Substitutions in an antibody Fv against Arabidopsis At5g54830

The target is the cytochrome b561, DM13 and DOMON domain-containing protein At5g54830 from Arabidopsis thaliana.

Target sequence, possibly a single domain: SSLIGHESEFKMLQHQLRGVFTVVDDCSFRVSRFDMLSGSEVHWWGAMSSDFDNMTNDGFVISDQKLNQTFKNSSFIVRLLGNVTWDKLGVVSVWDLPTASDFGHVLLS

Starting Fv, numbered sequentially along each chain: VH: QVQLQQSGPRLVRPSQTLSLTCAISGDSVSSNSAAWSWIRQSPSRGLEWLGYTYYRSKWYNDYAVSVKSRITVNPDTSRNQFTLQLNSVTPEDTALYYCARGRYYWGFDYWGQGTLVTVSS VL: QSALTQPASVSGSPGQSITISCTGTSSDVGGYNYVSWYQQHPDKAPKVLLYYVSNRPSGVSSRFSGSKSGNTASLTISGLQAEDQADYHCSSYTSSSTLVFGGGTKLTVL

Predicted structure:
């Protein structure tokens, strides 16, 4: 994918979310210097745009790696679910599913 | 236009179960952009969130710690409503009960009319 | 006992600005942007004035504004009018995945 090597910082919206997002390959990204206060059931979330209604209604889980803890200065690899490809994503969000809340996101285009 | 219409008894005896219903028009109880709450208000405690039900690929519930052992909030998709059941009530459960639509992110944007429930012998 | 602290009452004259505080902890107001404010007239249900700290729903006057610093959220009402006389409540999401309210503030317009 042409996104490999894409790097950007999460836009902080809530839960003190910080970190750097890097596309590593066709099926994974890296998160570095990641900070986040815990939520209820936090997922890696994808959608075509950052519009709240689009994220809420048409967004989807992009990894089975859940974020159900507080993170401080953490770095790790996140693997995309097998049917998720970079061409289906305009945004990657840290999303609290029960509250429909965007903790922060990166834009991929 | 979203409207919430409450129904249920106004007098409940101690140790019985308080049951209230909130009928929804203008939205769906299974809307993936909403959560459906019960909130009560008394002079001594002010507003107190009790719990909610909501649908995000499956049904979820969360309840306030103070009532968690006694409360159930259930959706009813066939009637487009949700209910409160609060078991083993005491006079301290006397309050004005509201249902409300809201997401924590957006707050509670629609409220029912309120039901004053008195718990006494 | 309320999880969030609000003054019991505030007062102001027509045309003035007043501010109502809502103080919590780093586990609620300080940690999350799920802070909302509600206006409640006697014998009526609360009505949302602000959500997400400072956002106004459609139909709410721009005289109502919100902010947050540290563990304290603030509601400011400018150009005070007689109809603003009401109770005002704040709420916040908590790290326990629950919602809590302040004790409420009675605003008197003199």
């Amino acid at each position: 994918s042409s996104l490999i090597g894409h790097e950007s910082e999460f836009k902080m919206l809530q839960h003190q979310l910080r970190g750097v997002f890097t596309v590593v390959d066709d099926c994974s990204f890296r998160v570095s210097r990641f900070d986040m206060l815990s939520g209820s059931e936090v997922h890696w979330w994808g959608a075509m745009s950052s519009d709240f209604d689009n994220m809420t209604n048409d967004g989807f889980v992009i990894s089975d790696q859940k974020l159900n803890q507080t993170f401080k200065n953490s770095s790790f690899i996140v693997r995309l679910l097998g049917n998720v490809t970079w061409d289906k994503l305009g945004v990657v969000s840290v999303w609290d599913l029960p509250t429909a809340s965007d903790f922060g996101h990166v834009l991929l285009s | 236009q979203v409207q919430l219409q409450q129904s249920g008894p106004r007098l409940v005896r101690p140790s019985q179960t308080l049951s209230l219903t909130c009928a929804i028009s203008g939205d769906s109880v299974s809307s993936n952009s909403a959560a459906w709450s019960w909130i009560r208000q008394s002079p001594s405690r002010g507003l107190e969130w009790l719990g909610y039900t909501y649908y995000r690929s499956k049904w979820y519930n969360d309840y306030a710690v103070s009532v968690k052992s006694r409360i159930t909030v259930n959706p009813d998709t066939s009637r487009n409503q949700f209910t409160l059941q609060l078991n083993s009530v005491t006079p301290e459960d006397t309050a004005l009960y509201y249902c409300a639509r809201g997401r924590y992110y957006w707050g509670f944007d629609y409220w029912g009319q309120g039901t004053l429930v008195t718990v006494s012998s | 006992q309320s999880a969030l602290t609000q003054p019991a009452s505030v007062s102001g004259s027509p045309g003035q600005s007043i501010t109502i505080s809502c103080t919590g902890t780093s586990s609620d107001v300080g940690g999350y942007n799920y802070v909302s404010w509600y206006q409640q007239h006697p014998d009526k249900a609360p009505k949302v004035l602000l959500y997400y700290v400072s956002n106004r729903p459609s139909g709410v006057s721009s005289r109502f504004s919100g902010s947050k610093s540290g563990n304290t959220a603030s509601l400011t009402i400018s150009g005070l009018q007689a109809e603003d006389q009401a109770d005002y409540h704040c709420s916040s999401y908590t790290s326990s995945s629950t919602l809590v309210f302040g004790g409420g503030t009675k605003l008197t317009v003199l």

Every structure here, and every gain, loss or tie in binding, is computed rather than measured.

1. Problem: The starting design, for now the running best, has no reliable placement on the target, so its contacts are unknown. Does the VL Tyr93 to Leu variant, altered in CDR-L3, retain less affinity? Solution: No, it is predicted to do just as poorly. Trading an aromatic ring and hydroxyl for a branched aliphatic side chain leaves the placement unresolved, and the substitution is dropped.

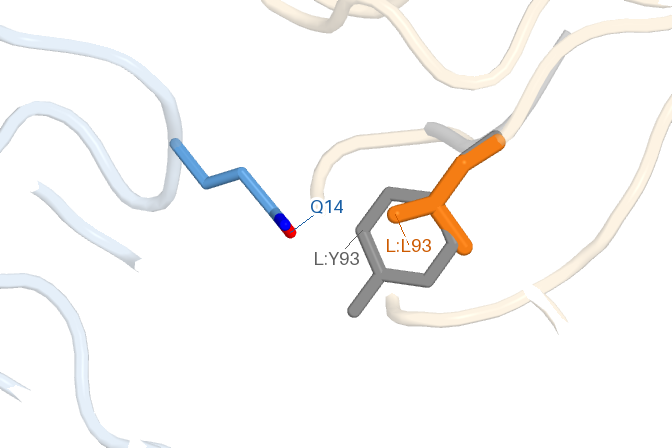
VL Tyr93 (gray) to Leu (orange) is shown with target Gln14 (blue), the old binder overlaid on the new pose. These views use one predicted model apiece and draw its polar contacts as dashes; some don't hold up in repeat predictions, and the text doesn't count them.

2. Problem: Imagine a binder that differs from the running best only by VH Tyr52 to Arg in CDR-H2, VH Arg101 to Lys in CDR-H3 and VL Tyr32 to Trp in CDR-L1. How would its affinity compare? Solution: Predicted affinity is comparably poor. An extra positive charge, a different basic group and a larger ring together yield no clear binding mode, so the starting design stays.

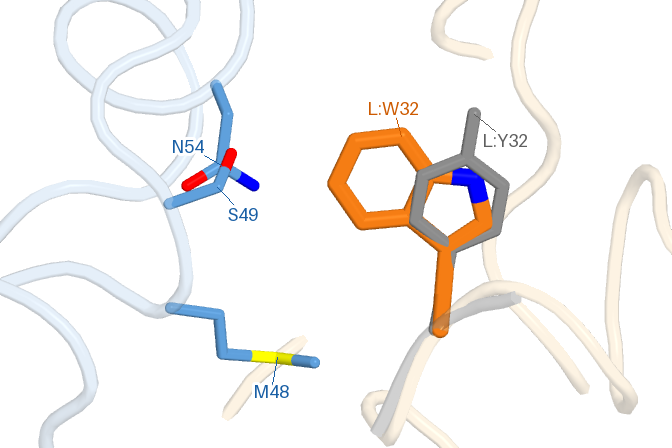
VL Tyr32 to Trp is shown in an overlay with target Met48, Ser49 and Asn54.

3. Problem: Is VH Tyr52 to Arg, paired with VH Tyr104 to Thr in CDR-H3, likely to strengthen binding? Solution: No, the pair is predicted to be neutral and is not kept. The complex remains too uncertain to show what either tyrosine ring or its replacement contributes.

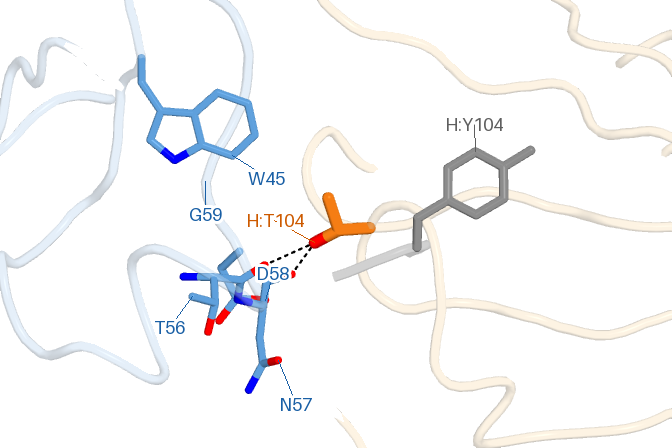
VH Tyr104 to Thr is shown in an overlay with target Trp45 and Thr56 through Gly59.

4. Problem: Is binding gained or reduced with VH Tyr52 to Arg plus VH Gly102 to Ser in CDR-H3? Solution: Neither; the prediction is as poor as before. Serine adds a small polar side chain and limits backbone freedom, but the Fv still finds no definite position. The starting design remains the running best.

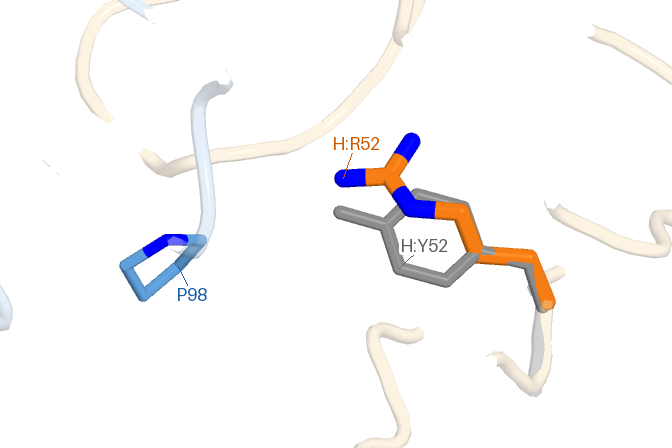
VH Tyr52 to Arg is shown in an overlay with target Pro98.

5. Problem: Does the VH Gly107 to Ala variant, with one methyl group added in CDR-H3, retain less affinity than the running best? Solution: No, it is predicted to hold far more, and it becomes the running best. The Fv now takes a well-defined position, although Ala107 makes no consistent contact with the target. Direct contact therefore cannot explain the gain. Alanine permits fewer backbone conformations than glycine, so it may steady the loop that presents VH Tyr104 and Tyr105.

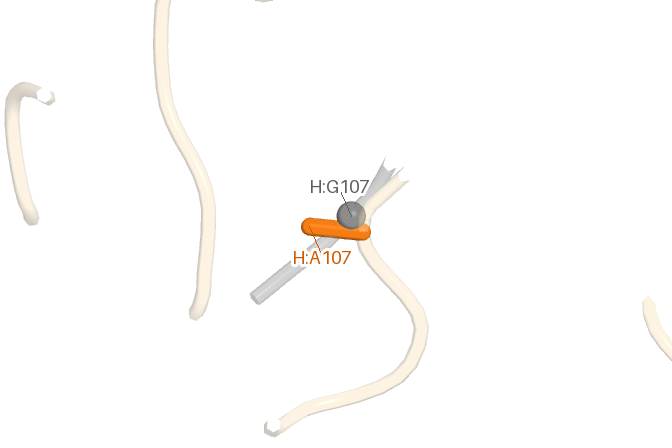
VH Gly107 to Ala is shown in an overlay, with no target residue near enough to draw.

6. Problem: VH Tyr105 in CDR-H3 rests against target Gln14. Imagine changing only VH Tyr105 to Thr. How would affinity compare? Solution: Predicted affinity is far lower, and tyrosine stays. The variant has no dependable placement. Threonine keeps a hydroxyl, but its short, branched side chain probably cannot replace the broad ring against Gln14, and it may also alter the loop's shape.

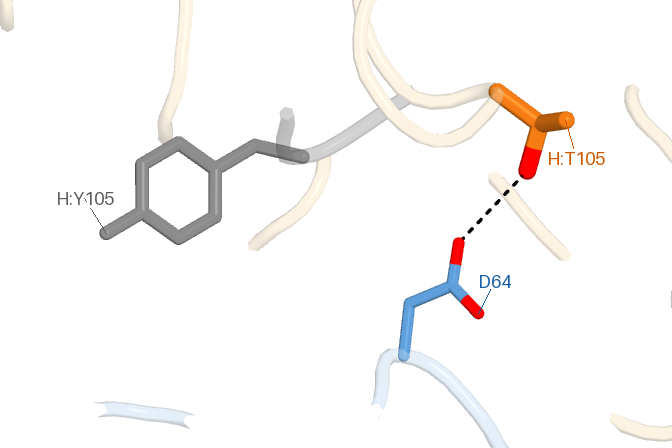
VH Tyr105 to Thr is shown in an overlay with target Asp64.

7. Problem: VH Asn32 in CDR-H1 hydrogen-bonds to target Asn57, VH Tyr52 lies against target Pro98, and VH Ala107 has no regular target partner. Are VH Asn32 to His, Tyr52 to Arg and Ala107 to Gly together likely to strengthen binding? Solution: No, they are predicted to weaken it greatly and are discarded. The binding mode becomes uncertain. The return of glycine could be enough to cause this, given step 5, so the effects of histidine and arginine cannot be separated out.

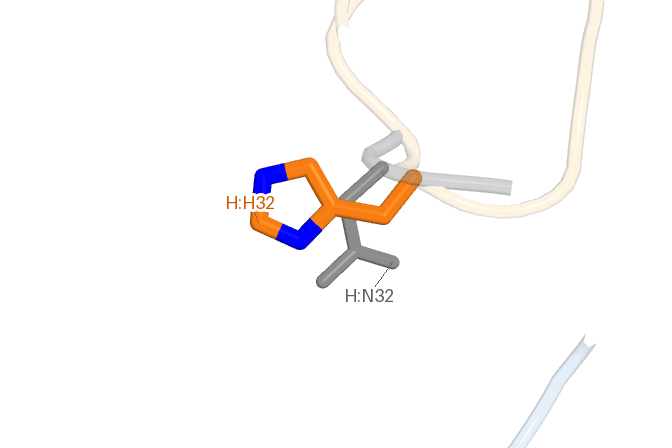
VH Asn32 to His is shown in an overlay, with no target residue near enough to draw.

8. Problem: VH Tyr52 meets target Pro98 and VH Tyr105 meets target Gln14, while VH Ala107 makes no stable contact. Is binding gained or reduced with VH Tyr52 to Arg, Tyr105 to Leu and Ala107 to Gly? Solution: Predicted binding is sharply reduced, and the running best stands. No trustworthy interface remains. Leucine is hydrophobic but lacks tyrosine's flat face, which may matter beside Gln14, though the restored glycine is also a plausible cause.

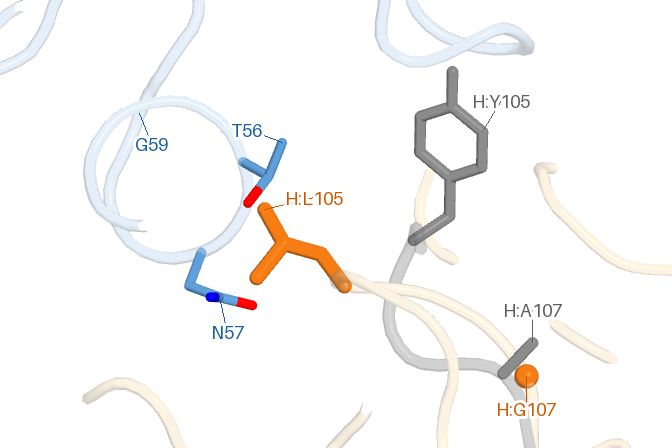
VH Tyr105 to Leu and Ala107 to Gly are shown in an overlay with target Thr56, Asn57 and Gly59.

9. Problem: VH Tyr104 sits against target Phe52. Does a variant with VH Tyr104 to Phe, again alongside VH Tyr52 to Arg and Ala107 to Gly, retain less affinity? Solution: Yes, it is predicted to retain far less and is set aside. Its position on the target is unresolved. Phenylalanine removes only a hydroxyl, so suspicion falls more naturally on its companions, particularly glycine, but this step does not isolate the cause.

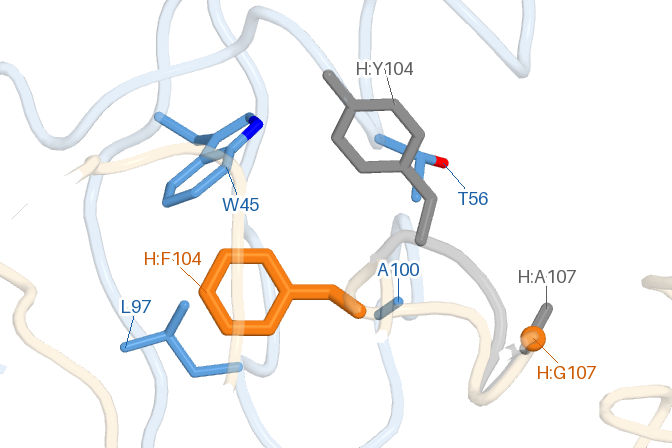
VH Tyr104 to Phe and Ala107 to Gly are shown in an overlay with target Trp45, Thr56, Leu97 and Ala100.

10. Problem: Imagine instead VH Tyr104 to His, which puts a smaller, more polar ring at the contact with target Phe52, together with VH Tyr52 to Arg and Ala107 to Gly. How would affinity compare with the running best? Solution: Computed affinity is much lower, and nothing is carried forward. Like every design so far with VH Gly107, this one cannot be placed reliably, so it says little about histidine itself.

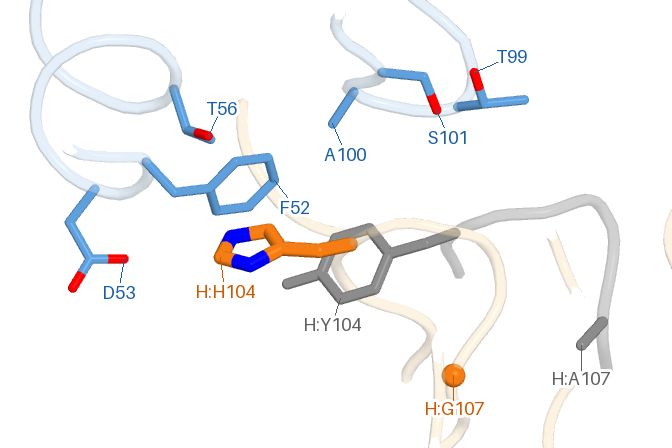
VH Tyr104 to His and Ala107 to Gly are shown with target Phe52, Asp53, Thr56 and Thr99 through Ser101.

11. Problem: VL Gly31 in CDR-L1 only grazes target Gln16 and Leu37. Is VL Gly31 to Ser likely to strengthen binding? Solution: Yes, a slight gain is predicted, and serine joins the running best. It brushes the same two residues just as lightly, so the contacts do not explain the difference. A less flexible loop next to VL Tyr32 is one possibility.

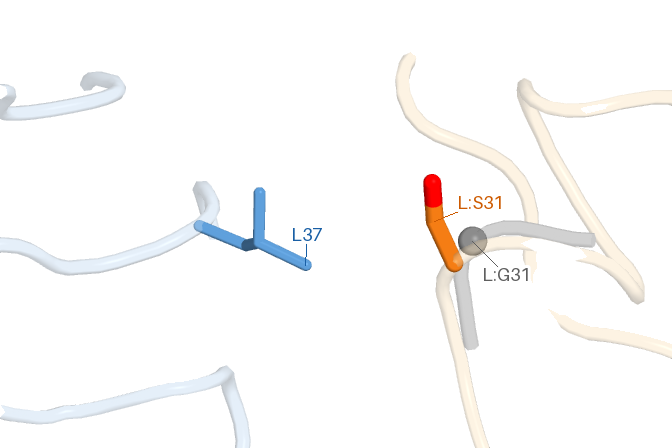
VL Gly31 to Ser is shown with target Leu37.

12. Problem: VH Tyr104 contacts target Phe52, and VL Ser97 in CDR-L3 hydrogen-bonds to the backbone of target Gly39. Is binding gained or reduced with VH Tyr104 to His and VL Ser97 to Asn? Solution: Modelled binding is greatly reduced, and neither is kept. This time the placement is lost even with VH Ala107 present. Histidine may cover Phe52 less well, or asparagine may be too long to reproduce serine's bond to the backbone; either or both could be responsible.

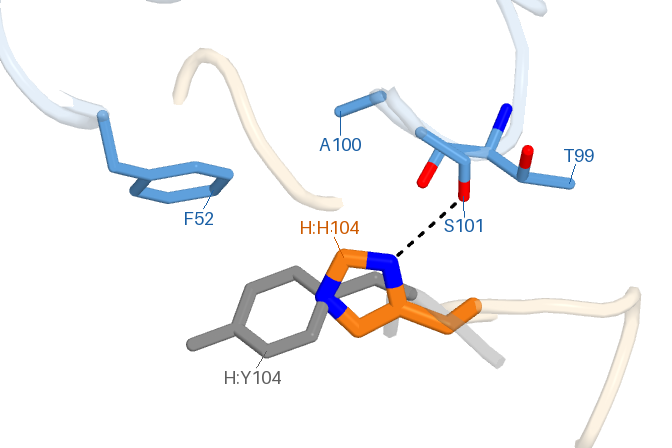
VH Tyr104 to His is shown with target Phe52, Thr99, Ala100 and Ser101.

13. Problem: VH Asn32 hydrogen-bonds to target Asn57. VL Tyr32 lies against target His15 and Leu37 and hydrogen-bonds to both the backbone and side chain of Ser38, while VL Tyr52 in CDR-L2 skims target Leu13 and Gln14. Does a variant with VH Asn32 to Gln, VL Tyr32 to Gln and VL Tyr52 to Gln retain less affinity? Solution: Yes, far less is predicted, so the running best is unchanged. No clear binding mode survives. Losing VL Tyr32 is a likely contributor, since glutamine can form hydrogen bonds but offers no ring for packing, although none of the three is tested alone.

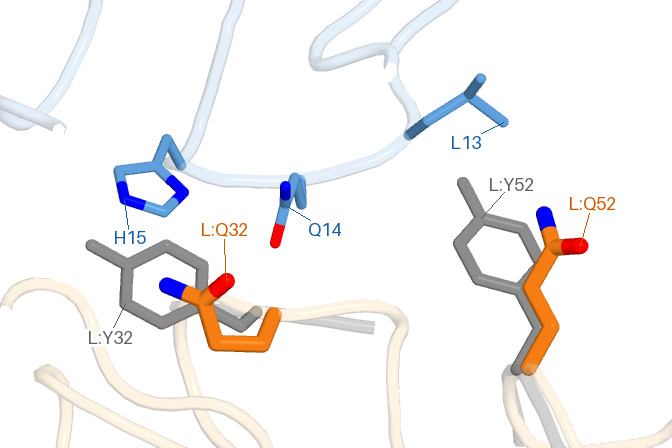
VL Tyr32 to Gln and Tyr52 to Gln are shown in an overlay with target Leu13, Gln14 and His15.

14. Problem: VH Ala35 in CDR-H1 just reaches target Pro98, VH Tyr104 rests on target Phe52, and VL Ser31 brushes target Gln16 and Leu37. Imagine VH Ala35 to Val, VH Tyr104 to Arg and VL Ser31 to Asp together. How would affinity compare? Solution: Predicted affinity is higher, and all three enter the running best. Val35 now packs against Pro98, and VH Trp106 gains a contact with the same proline. Arg104 keeps the contact with Phe52, while Asp31 stays peripheral. Valine's extra methyl groups plausibly fill space beside the nonpolar proline ring, and arginine's long chain and flat guanidinium group can lie against an aromatic ring. The gain cannot be assigned to any one substitution.

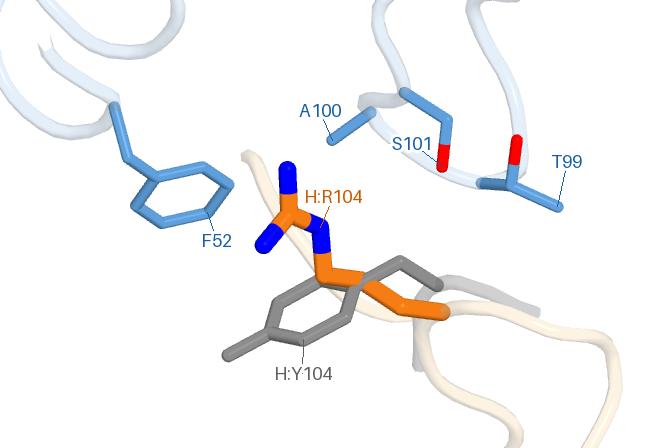
VH Tyr104 to Arg is shown with target Phe52, Thr99, Ala100 and Ser101.

15. Problem: VH Arg103 in CDR-H3 makes only glancing contact with target Thr99, as VL Asp31 does with target Gln16 and Leu37. Are VH Arg103 to Thr and VL Asp31 to Asn likely to strengthen binding? Solution: No, the predicted effect is about neutral, and the pair is not adopted. Both new residues keep the same faint contacts. Elsewhere, VH Arg104 gains packing against target Thr99 while VH Tyr105 loses its contact with target Gln14, changes that may offset each other.

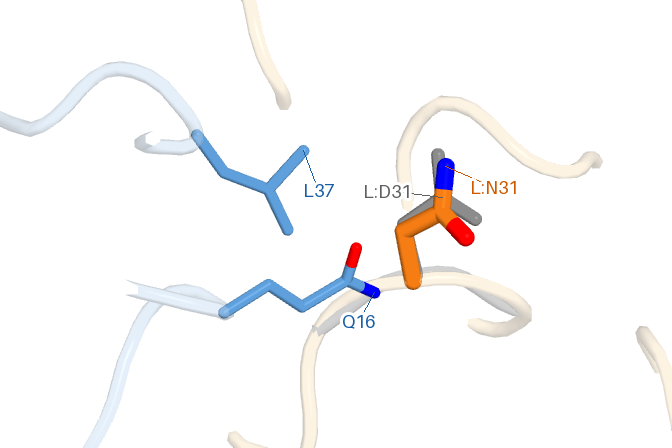
VL Asp31 to Asn is shown with target Gln16 and Leu37.

16. Problem: VH Tyr54 in CDR-H2 lies across target Leu97 and Pro98, and VH Tyr105 meets target Gln14. Is binding gained or reduced with VH Tyr54 to Leu and Tyr105 to Thr? Solution: Predicted binding falls steeply, and both tyrosines stay. The Fv no longer has a settled position. Thr105 alone gives a large predicted loss in step 6 and could account for this one, leaving the cost of Leu54 unknown.

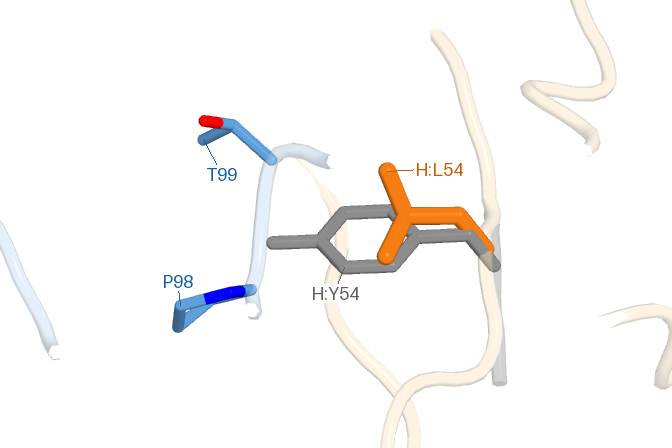
VH Tyr54 to Leu is shown in an overlay with target Pro98 and Thr99.

17. Problem: VH Ser33 in CDR-H1 lightly touches target Ala100, and VL Asp31 grazes target Gln16 and Leu37. Does the variant with VH Ser33 to Thr and VL Asp31 to Asn retain less affinity? Solution: No, it is predicted to retain about the same, and the running best stands. Thr33 packs against target Phe52, Asn31 remains marginal, and VL Tyr93 gains a hydrogen bond to the backbone of target Gly39. However, VH Tyr105 loses its contact with target Gln14, and the hydrogen bonds from the VL Ser95 backbone to target Ser38 and from VL Ser97 to the Gly39 backbone disappear. The gains and losses appear to cancel.

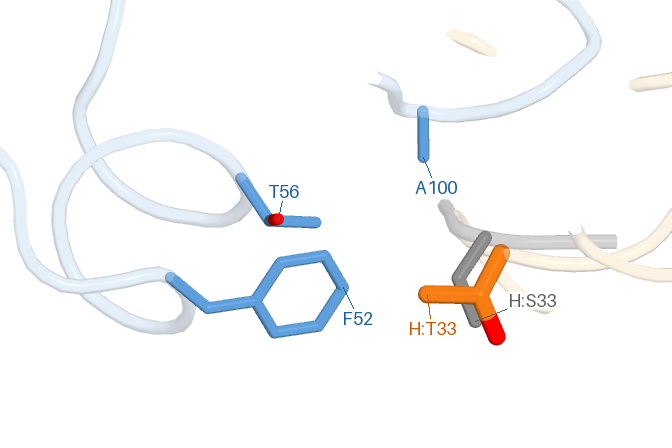
VH Ser33 to Thr is shown with target Phe52, Thr56 and Ala100.

18. Problem: Imagine changing only VH Ser33 to Thr, where serine just reaches target Ala100. How would affinity compare? Solution: Predicted affinity is slightly higher, making this the running best. Threonine again packs against target Phe52, probably through its added methyl group. Comparison with step 17 suggests that VL Asn31 masks this small benefit there.

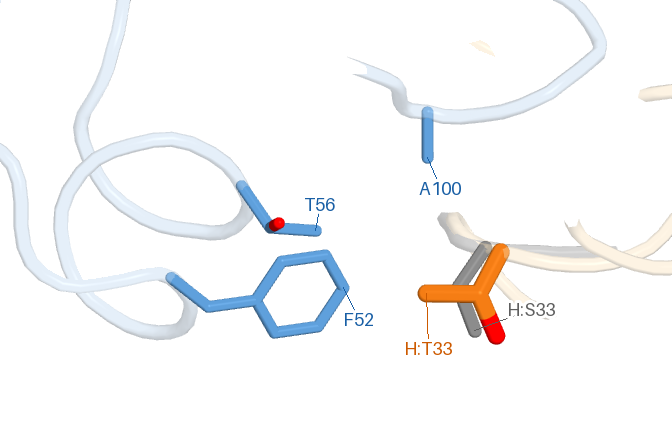
The single substitution VH Ser33 to Thr is shown with target Phe52, Thr56 and Ala100.

The design from step 18 is the best overall, with predicted binding far better than at the start. It carries VH Ser33 to Thr, Ala35 to Val, Tyr104 to Arg and Gly107 to Ala, plus VL Gly31 to Asp by way of serine.

Final Fv: VH: QVQLQQSGPRLVRPSQTLSLTCAISGDSVSSNTAVWSWIRQSPSRGLEWLGYTYYRSKWYNDYAVSVKSRITVNPDTSRNQFTLQLNSVTPEDTALYYCARGRRYWAFDYWGQGTLVTVSS VL: QSALTQPASVSGSPGQSITISCTGTSSDVGDYNYVSWYQQHPDKAPKVLLYYVSNRPSGVSSRFSGSKSGNTASLTISGLQAEDQADYHCSSYTSSSTLVFGGGTKLTVL

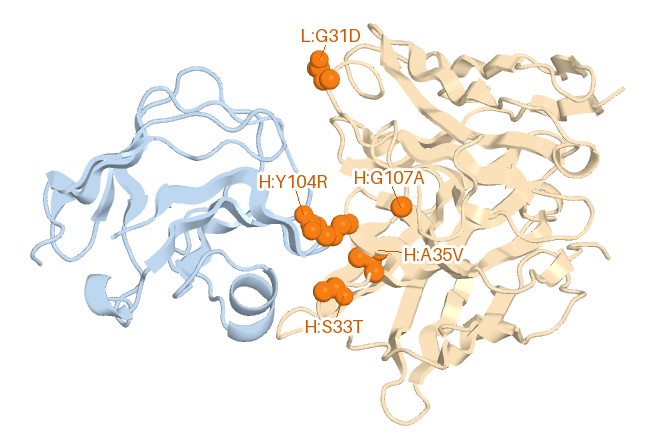
The final complex is shown with the target pale blue, the binder pale orange and the side chains that differ from the start as orange spheres.

Against this target, the predictions favor alanine over glycine at VH 107, probably for loop shape, and broad side chains around target Leu97 and Pro98. VH Tyr54 and Arg56 cover both residues, with the arginine also hydrogen-bonding to their backbone. VH Val35 meets Pro98, VH Trp106 spans target Ser40, Pro98 and Thr99, and VH Tyr60 lies against target Glu41 and Leu97. Target Phe52 is suited by threonine at VH 33 and a large side chain at VH 104, either arginine or tyrosine, while VH Asn32 supplies an amide for target Asn57.

At the more polar target loops, the predictions favor tyrosines and small hydrogen-bonding residues. VH Tyr105 and VL Tyr34 engage target Gln14, VL Tyr34 and Tyr32 meet target His15, and VL Tyr32, Tyr93, Ser97 and the Ser95 backbone hold target Leu37 through Ser40. Many of these roles rest on modelled contacts without an isolating substitution. The peripheral VL 31 accepts serine, aspartate or asparagine.

The clearest things to avoid are glycine at VH 107 and threonine at VH 105. Replacing VH Asn32, Tyr52 or Tyr54, replacing VL Tyr32, Tyr52 or Ser97, or putting histidine at VH 104 also calls for caution, although those predicted losses come only from combined substitutions.